# Designing an antibody Fv against a response regulatory domain-containing protein from Archangiaceae

Target sequence: MVEDNEDIREGLTDLLESEGYSVVGTASAEDGLARLRTEVFHLVITDYMLPGENGGWMLEQAEREQRLRDTPAVMITAHPRVKPPPGVRLVHKPLDIDDFLRLVDHSVRPPPRAVGA

Starting Fv, with VH and VL each numbered sequentially: VH: QVQLQQSGAELMKPGASVKISCKATGYTFTKYAIAWVKQRPGHGLEWIGEIYAGNGNTNYNEKFKGKATFTADTSSNTAYMQLSSLTSEDSAVYYCARSRRYEGPFGYWGQGTTLTVSS VL: DIQMTQTTSSLSASLGDRVTISCRASQDIFKNLNWYQQKPDGTVKLLIYYTKHLDSGVPSRFSGSGSGTDYSLTISNLEQEDIATYFCQQDIFYPETFGGGTKLEIK

Predicted complex (target, then binder):
Amino acid sequence: MVEDNEDIREGLTDLLESEGYSVVGTASAEDGLARLRTEVFHLVITDYMLPGENGGWMLEQAEREQRLRDTPAVMITAHPRVKPPPGVRLVHKPLDIDDFLRLVDHSVRPPPRAVGA
Amino acid sequence: QVQLQQSGAELMKPGASVKISCKATGYTFTKYAIAWVKQRPGHGLEWIGEIYAGNGNTNYNEKFKGKATFTADTSSNTAYMQLSSLTSEDSAVYYCARSRRYEGPFGYWGQGTTLTVSS
Amino acid sequence: DIQMTQTTSSLSASLGDRVTISCRASQDIFKNLNWYQQKPDGTVKLLIYYTKHLDSGVPSRFSGSGSGTDYSLTISNLEQEDIATYFCQQDIFYPETFGGGTKLEIK
Repeated sequence: MVEDNEDIREGLTDLLESEGYSVVGTASAEDGLARLRTEVFHLVITDYMLPGENGGWMLEQAEREQRLRDTPAVMITAHPRVKPPPGVRLVHKPLDIDDFLRLVDHSVRPPPRAVGA
Repeated sequence: QVQLQQSGAELMKPGASVKISCKATGYTFTKYAIAWVKQRPGHGLEWIGEIYAGNGNTNYNEKFKGKATFTADTSSNTAYMQLSSLTSEDSAVYYCARSRRYEGPFGYWGQGTTLTVSS
Repeated sequence: DIQMTQTTSSLSASLGDRVTISCRASQDIFKNLNWYQQKPDGTVKLLIYYTKHLDSGVPSRFSGSGSGTDYSLTISNLEQEDIATYFCQQDIFYPETFGGGTKLEIK
């Protein structure tokens, strides 16, 4: 999860952890990319508009490096009429907690099978 | 290498319809959107809209709803734009372009197709 | 719709010059600003995306900057091959929109 606002990031982390998910929260797209390079995730959640690189940049770099592995991605925005990139589901702020949790539940996939392990 | 090859120039009469093709090679066609862009002299570039080849979803600029219709054929990796009820205002060069998977910039462009509508 | 304005429609400069092309959005586009080069033969290339990132194969004499509503493309050490029309574009809000273009000529 990539979210630059500390209060929102902590709140969403606490919410998802209370539902049984393991969450890695980062404050920037750059830090999110670094985590995607070293870990395997079942879902990527990112704010679309970040102060440094945007969430789309992070996903594009991870895809180019073969680190995304078809992991589903959700982008979050506060702005109406934002045009989503083709490969992502867009969610508007403020988040409806129940709708958000349903989206997360339906988006989560089993861990990728280890290749040649 | 990614290539977008467009169909050739068209000379049409007012009231007719035309279908412009954009054949894609060098990438997985169903993973990306194809956009269409109009260029008239003195009017710059106008985004007509896009189609996501994987599921056929379309987004049209409201200015072009009813004028342009997008389709994609995944068996031939070809996107199409049909322009209906042609007028002289439709005379232009039309480009197809491919976005990135997770970002919007058009990294690859077709060569353009010139449409001339004359009485 | 977001209007993208390039107030300079034509620009004349000498080889080796540094030129700056401006682009203004009618509202904040949050750095989602791209630059394209159209050669006289009609060929279009992406130069810069997300304000400042050079596309693959683009010479380092091209650079971009800006934020909010105000953006610019800078070409340092102008070369003959840089004769083209340059378009800015926002890609974050529906519909996507382009600037009117700035035609660059070598005097």

All structures and binding effects described here are computed, and none has been measured.

## 1. VL F30I

In the starting design, our first template, VL Phe30 of CDR-L1 rests against target Met49 and His79. With isoleucine there, the Fv is predicted to bind much more weakly, and the edit is dropped. No reliable pose emerges, but a flat ring probably covers these two side chains better than a short, branched one.

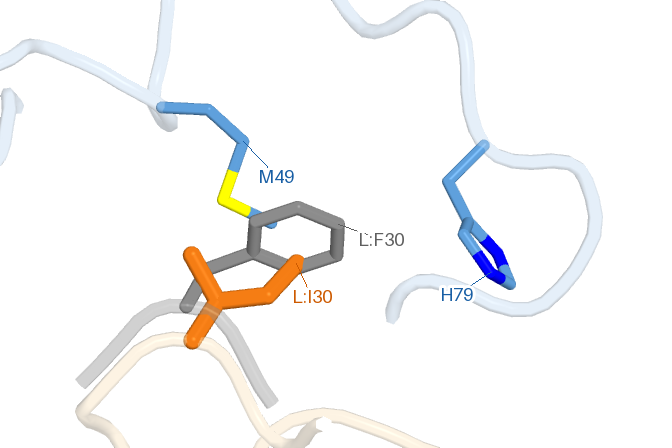
VL F30I beside target Met49 and His79, with the old side chain gray, the new one orange and the target blue. Each close-up shows one of several predicted models, with close polar atoms joined by dashes; the discussion ignores those that don't recur across predictions.

## 2. VL Y50T

VL Tyr50, in CDR-L2, hydrogen-bonds to the backbone of target Gly52 and lies along Glu53 and Asn54. Threonine is predicted to bind more weakly, so tyrosine stays. The placement becomes uncertain. Threonine has a hydroxyl too, but presumably lacks the reach and surface of the ring.

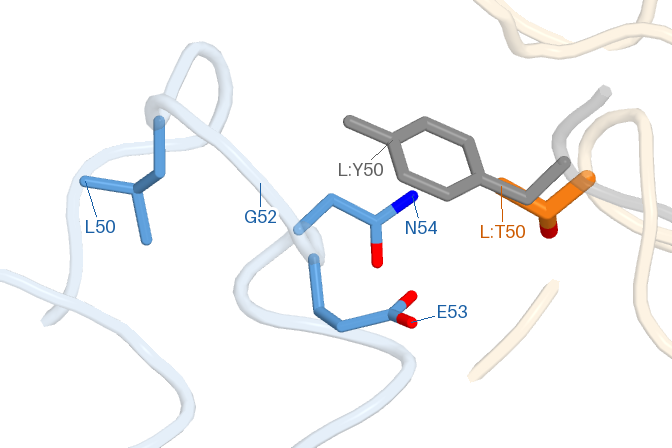
VL Y50T with target Leu50, Gly52, Glu53 and Asn54.

## 3. VH Y102R and VL F93L

VH Tyr102, in CDR-H3, nestles among target Leu59, Glu60, Glu63, Leu68, Gly87 and Val88, while VL Phe93, in CDR-L3, meets Met49, His79 and Val82. The double variant is predicted to bind far more weakly and is discarded. It has no dependable pose. Putting a charge among leucines and valine is likely costly, though the loss of the VL ring could also be responsible.

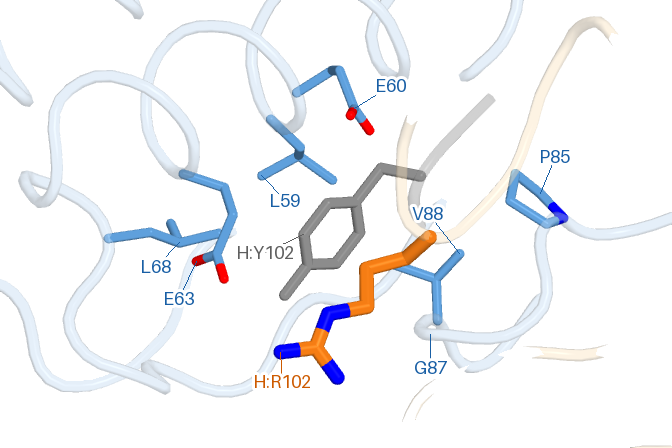
VH Y102R laid onto the template's pose, near target Leu59, Glu60, Leu68 and Val88.

## 4. VH R100S

VH Arg100, in CDR-H3, leans on target Glu60, with its positive charge close to target Arg64. The serine variant is predicted to bind more weakly and is set aside. Its pose is unresolved, but removing the charge is apparently not enough. Serine may give up the contact with Glu60.

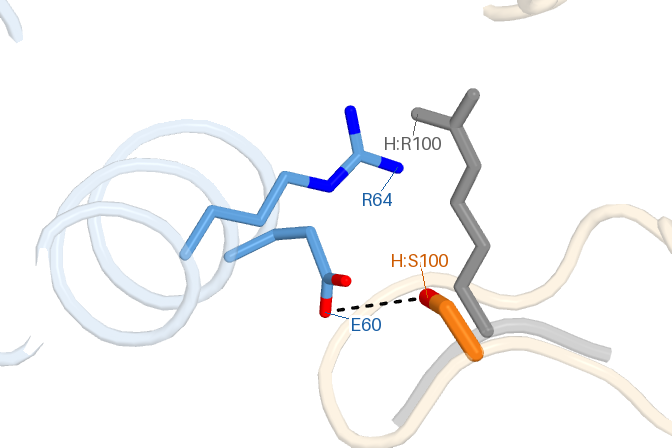
VH R100S with target Glu60 and Arg64.

## 5. VL I92L

VL Ile92, in CDR-L3, sits against target Tyr48, Met49 and Val82 and shares a main-chain hydrogen bond with Lys83. Leucine is predicted to bind more weakly, and the template stands. There is no trustworthy pose to inspect. Since the two residues are isomers, shape is the likely issue, with branching near the backbone perhaps steadying the loop.

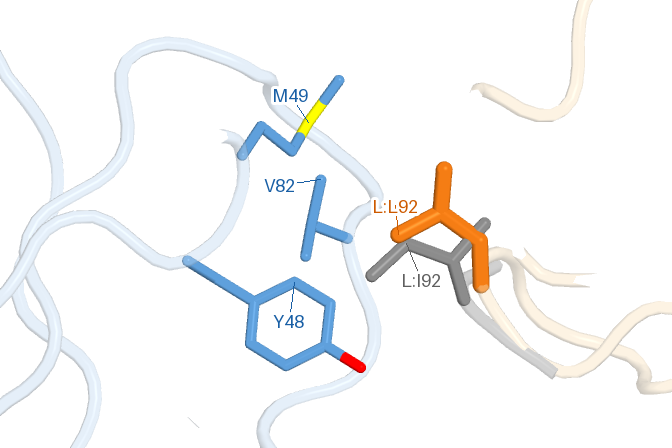
VL I92L with target Tyr48, Met49 and Val82.

## 6. VH R100Y

Tyrosine now replaces VH Arg100, the residue that touches target Glu60 near Arg64. This design is predicted to bind more tightly and becomes the template. The ring keeps the Glu60 contact without bringing a positive charge to Arg64, which plausibly explains the gain.

Elsewhere, VH Arg101 gains a main-chain hydrogen bond with target Gly87, VL Lys31 bonds to the Gly52 backbone, and VL His53 meets Trp57. The close approach between the like charges of VH Glu103 and target Glu60 also disappears.

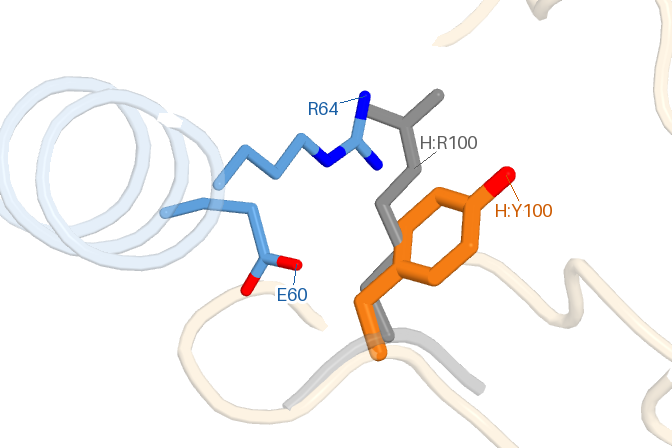
VH R100Y with target Glu60 and Arg64.

## 7. VH Y100N, VL D91G and VL P95V

VH Tyr100 lies on target Glu60, while VL Asp91 and Pro95, in CDR-L3, only graze Lys83 and Arg81 respectively. Predicted binding is essentially unchanged, so the template is kept. VH Asn100 still reaches Glu60, and the VL positions remain peripheral. A ring may therefore be dispensable at VH 100, although the edits could be offsetting one another.

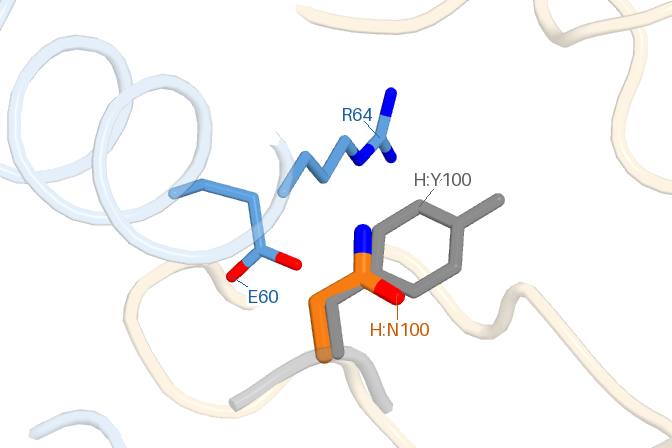
VH Y100N with target Glu60 and Arg64.

## 8. VH Y52F and VH R101S

VH Tyr52, in CDR-H2, covers target Pro86 and hydrogen-bonds to the Pro84 backbone. VH Arg101, in CDR-H3, lies against target Gly87 and makes backbone hydrogen bonds with it and Glu60. Together, the edits give a design predicted to bind much more weakly, and neither is kept. No convincing pose remains. Losing a long, positive side chain near target Glu63 and Asp70 is a plausible cause, but this pair cannot separate it from the missing hydroxyl.

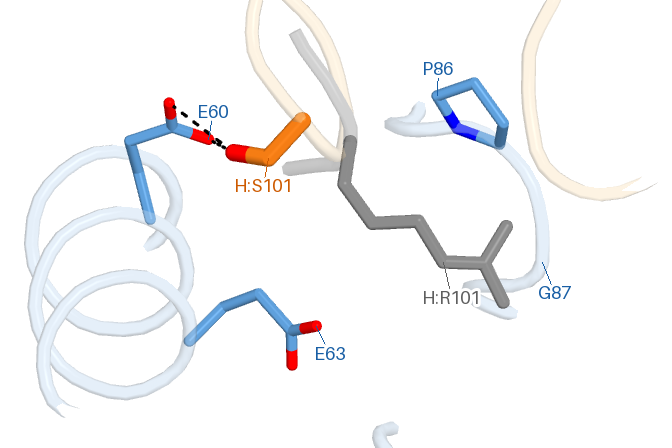
VH R101S with target Glu60, Glu63, Pro86 and Gly87.

## 9. VH E103L

VH Glu103, in CDR-H3, lies against Gly56, Trp57 and Glu60 on the target's helix. With leucine, the Fv is predicted to bind more tightly, and the edit joins the template. VH Leu103 touches the same residues, though VL Lys31 loses its bond to target Gly52. A nonpolar side chain probably suits the tryptophan and exposed glycine better, and it avoids burying a carboxylate beside an acidic residue.

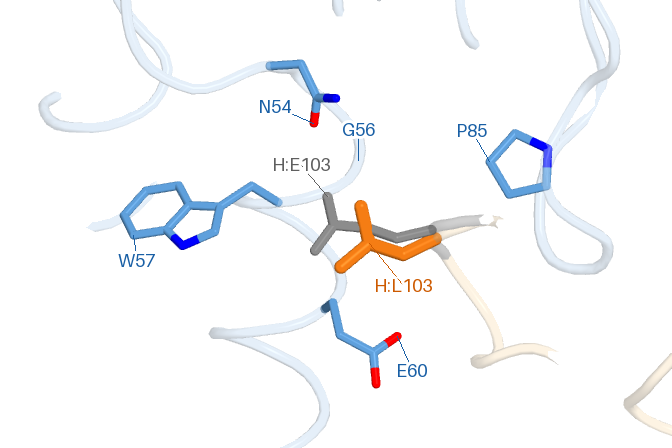
VH E103L with target Gly56, Trp57 and Glu60.

## 10. VH Y100T, VL F30Y and VL F93Y

VH Tyr100 contacts target Glu60, VL Phe30 contacts Met49 and His79, and VL Phe93 contacts Met49 and Val82. The combination is predicted to bind more weakly and is not adopted.

VH Thr100 and VL Tyr30 keep their partners, but VL Tyr93 trades target Met49 for Arg81. VL Tyr94 loses its main-chain bond with Arg81 and its Val82 contact, and VL Tyr50 loses its bond to Gly52. The added hydroxyls may unsettle the VL loops, though no single edit can be blamed.

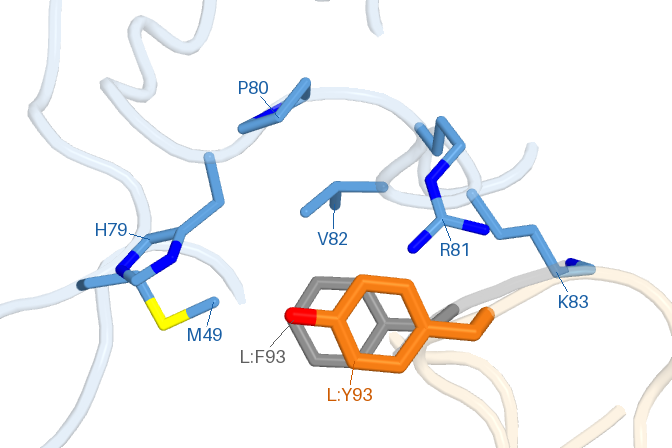
VL F93Y with target Met49, His79, Arg81 and Val82.

## 11. VH Y102F and VH L103A

VH Tyr102 fills the site around target Leu59, Leu68 and Val88, and VH Leu103 covers Gly56, Trp57 and Glu60. This design is predicted to bind more weakly, leaving the template as it is. VH Phe102 keeps the tyrosine's contacts, whereas VH Ala103 leaves Gly56 and Trp57 and only brushes the target. That lost packing is the likelier cause, although VL Tyr94 again loses its hold on target Arg81 and Val82.

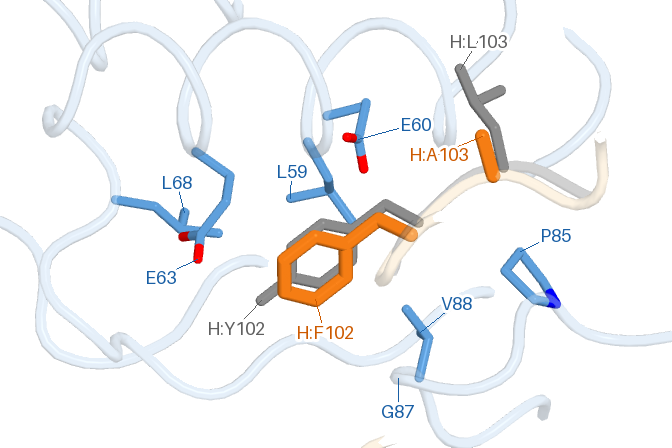
VH Y102F and L103A with target Leu59, Glu60, Leu68 and Val88.

## 12. VL D55Q and VL E96M

VL Asp55, in CDR-L2, has no persistent contact with the target. VL Glu96, in CDR-L3, lies against target Lys83 and forms a salt bridge with it. The pair is predicted to bind more tightly, and both edits enter the template.

VL Gln55 just reaches target Arg64, and VL Met96 stays against Lys83 without the salt bridge. VH Tyr52 regains its bond to target Pro84, while VH Arg101 settles on Gly87 and loses its salt bridge with Glu63. With VH Glu50 already paired to Lys83, a second carboxylate may be worth less than nonpolar cover for the lysine's stem. Neither edit is tested alone, however.

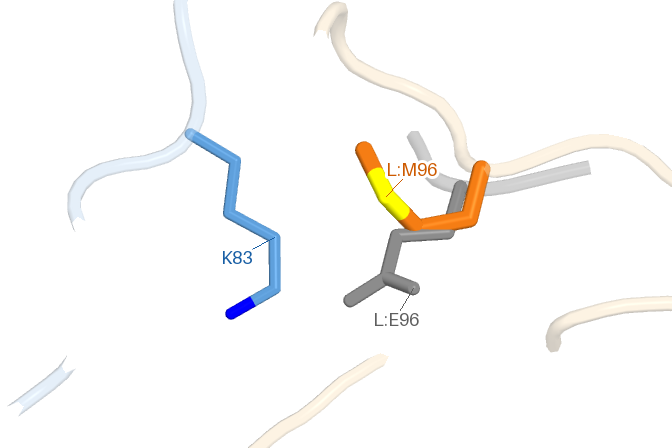
VL E96M with target Lys83.

## 13. VH Y100Q, VH Y102F and VL Y94K

In this template, VH Tyr100 lies on target Glu60 and Arg64 and hydrogen-bonds to the latter, and VH Tyr102 occupies its usual site. VL Tyr94, in CDR-L3, shares a main-chain bond with target Arg81 and runs along Val82, Lys83 and Pro84. The result is predicted to bind far more weakly, and all the edits are dropped.

VH Gln100 loses Arg64, VH Phe102 loses packing with Glu60 and Gly87, and VL Lys94 hardly reaches the target. A positive charge beside Arg81 and Lys83 is the natural suspect, but the VH edits may contribute.

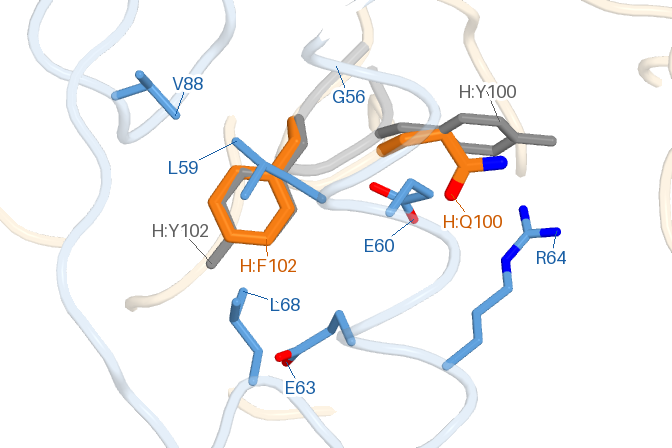
VH Y102F and Y100Q with target Leu59, Glu60, Arg64, Leu68 and Val88.

## 14. VH Y52F, VH G104N and VL Y94W

VH Tyr52 hydrogen-bonds to target Lys83 and the Pro84 backbone while covering Pro86. VH Gly104, in CDR-H3, makes no lasting contact, and VL Tyr94 follows the target loop from Arg81 to Pro84. This design is predicted to bind more tightly and takes over as the template.

VH Phe52 gives up the hydrogen bonds but lies on Pro86 and Gly87, while VH Arg101 and Tyr102 lose Gly87. VH Asn104 bonds to both the side chain and backbone of Lys83. VL Trp94 keeps the main-chain bond with Arg81, now also rests against it, and bonds to the Val82 backbone. A fuller grip on this loop probably accounts for the gain, which belongs to the edits jointly. Since Y52F is tolerated here, R101S looks the likelier culprit in design 8.

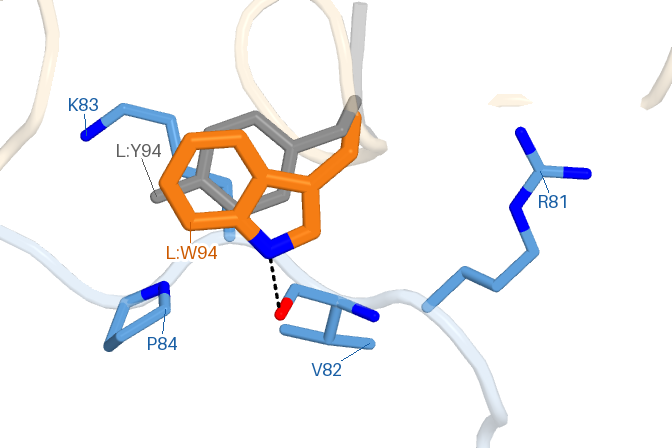
VL Y94W with target Arg81, Val82, Lys83 and Pro84.

## 15. VH S99T

VH Ser99, in CDR-H3, makes only glancing contact with target Pro86. Threonine leaves predicted binding about the same, and serine is retained. The contact stays marginal, so the extra methyl seems to find little to do.

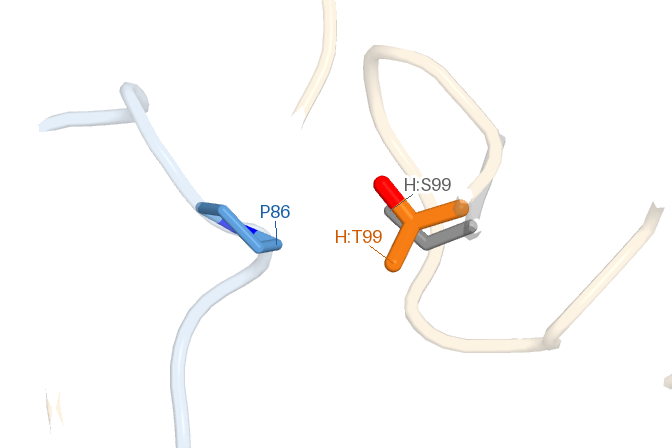
VH S99T with target Pro86.

## The final design

Design 14 is the best overall. It carries VH Y52F, R100Y, E103L and G104N with VL D55Q, Y94W and E96M. It is predicted to bind far more tightly than the starting Fv, and its interface is modelled with confidence.

Final sequence: VH: QVQLQQSGAELMKPGASVKISCKATGYTFTKYAIAWVKQRPGHGLEWIGEIFAGNGNTNYNEKFKGKATFTADTSSNTAYMQLSSLTSEDSAVYYCARSYRYLNPFGYWGQGTTLTVSS VL: DIQMTQTTSSLSASLGDRVTISCRASQDIFKNLNWYQQKPDGTVKLLIYYTKHLQSGVPSRFSGSGSGTDYSLTISNLEQEDIATYFCQQDIFWPMTFGGGTKLEIK

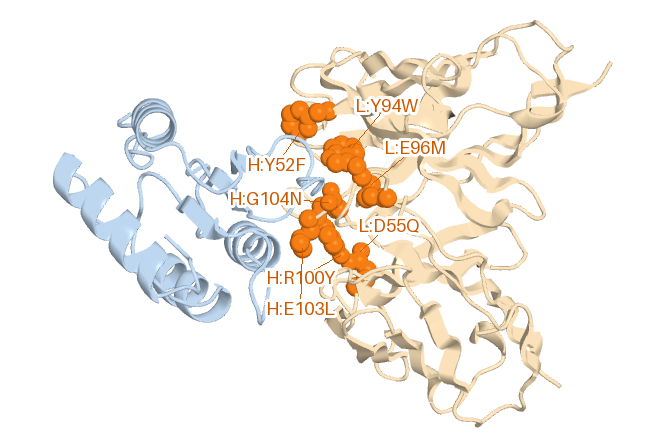
The final complex, with the target pale blue, the Fv pale orange and the side chains that differ from the start as orange spheres.

## What this target wants

Against the target's helix, the predictions favor a mostly uncharged face on CDR-H3. That means a neutral residue that reaches Glu60 from VH 100, best supported for tyrosine, and leucine at VH 103 over Gly56 and Trp57. They also favor keeping VH Tyr102 among target Leu59, Leu68 and Val88, with VH Arg101 alongside.

Along the target loop from Arg81 to Gly87, they favor aromatic rings at VL 94 and VH 52. Target Lys83 is best served by the VH Glu50 salt bridge, hydrogen bonds from VH Asn104 and nonpolar cover from VL Met96, though the evidence here comes from combined edits. Around target Tyr48 to Asn54, His79 and Val82, they favor retaining VL Phe30, Tyr50, Ile92 and Phe93.

The predictions argue against shrinking VL 30, VL 50 or VH 103, against serine at VH 100, and against even a leucine swap at VL 92. An acid at VH 103 is disfavored, as, less certainly, is a positive charge at VH 102 or VL 94.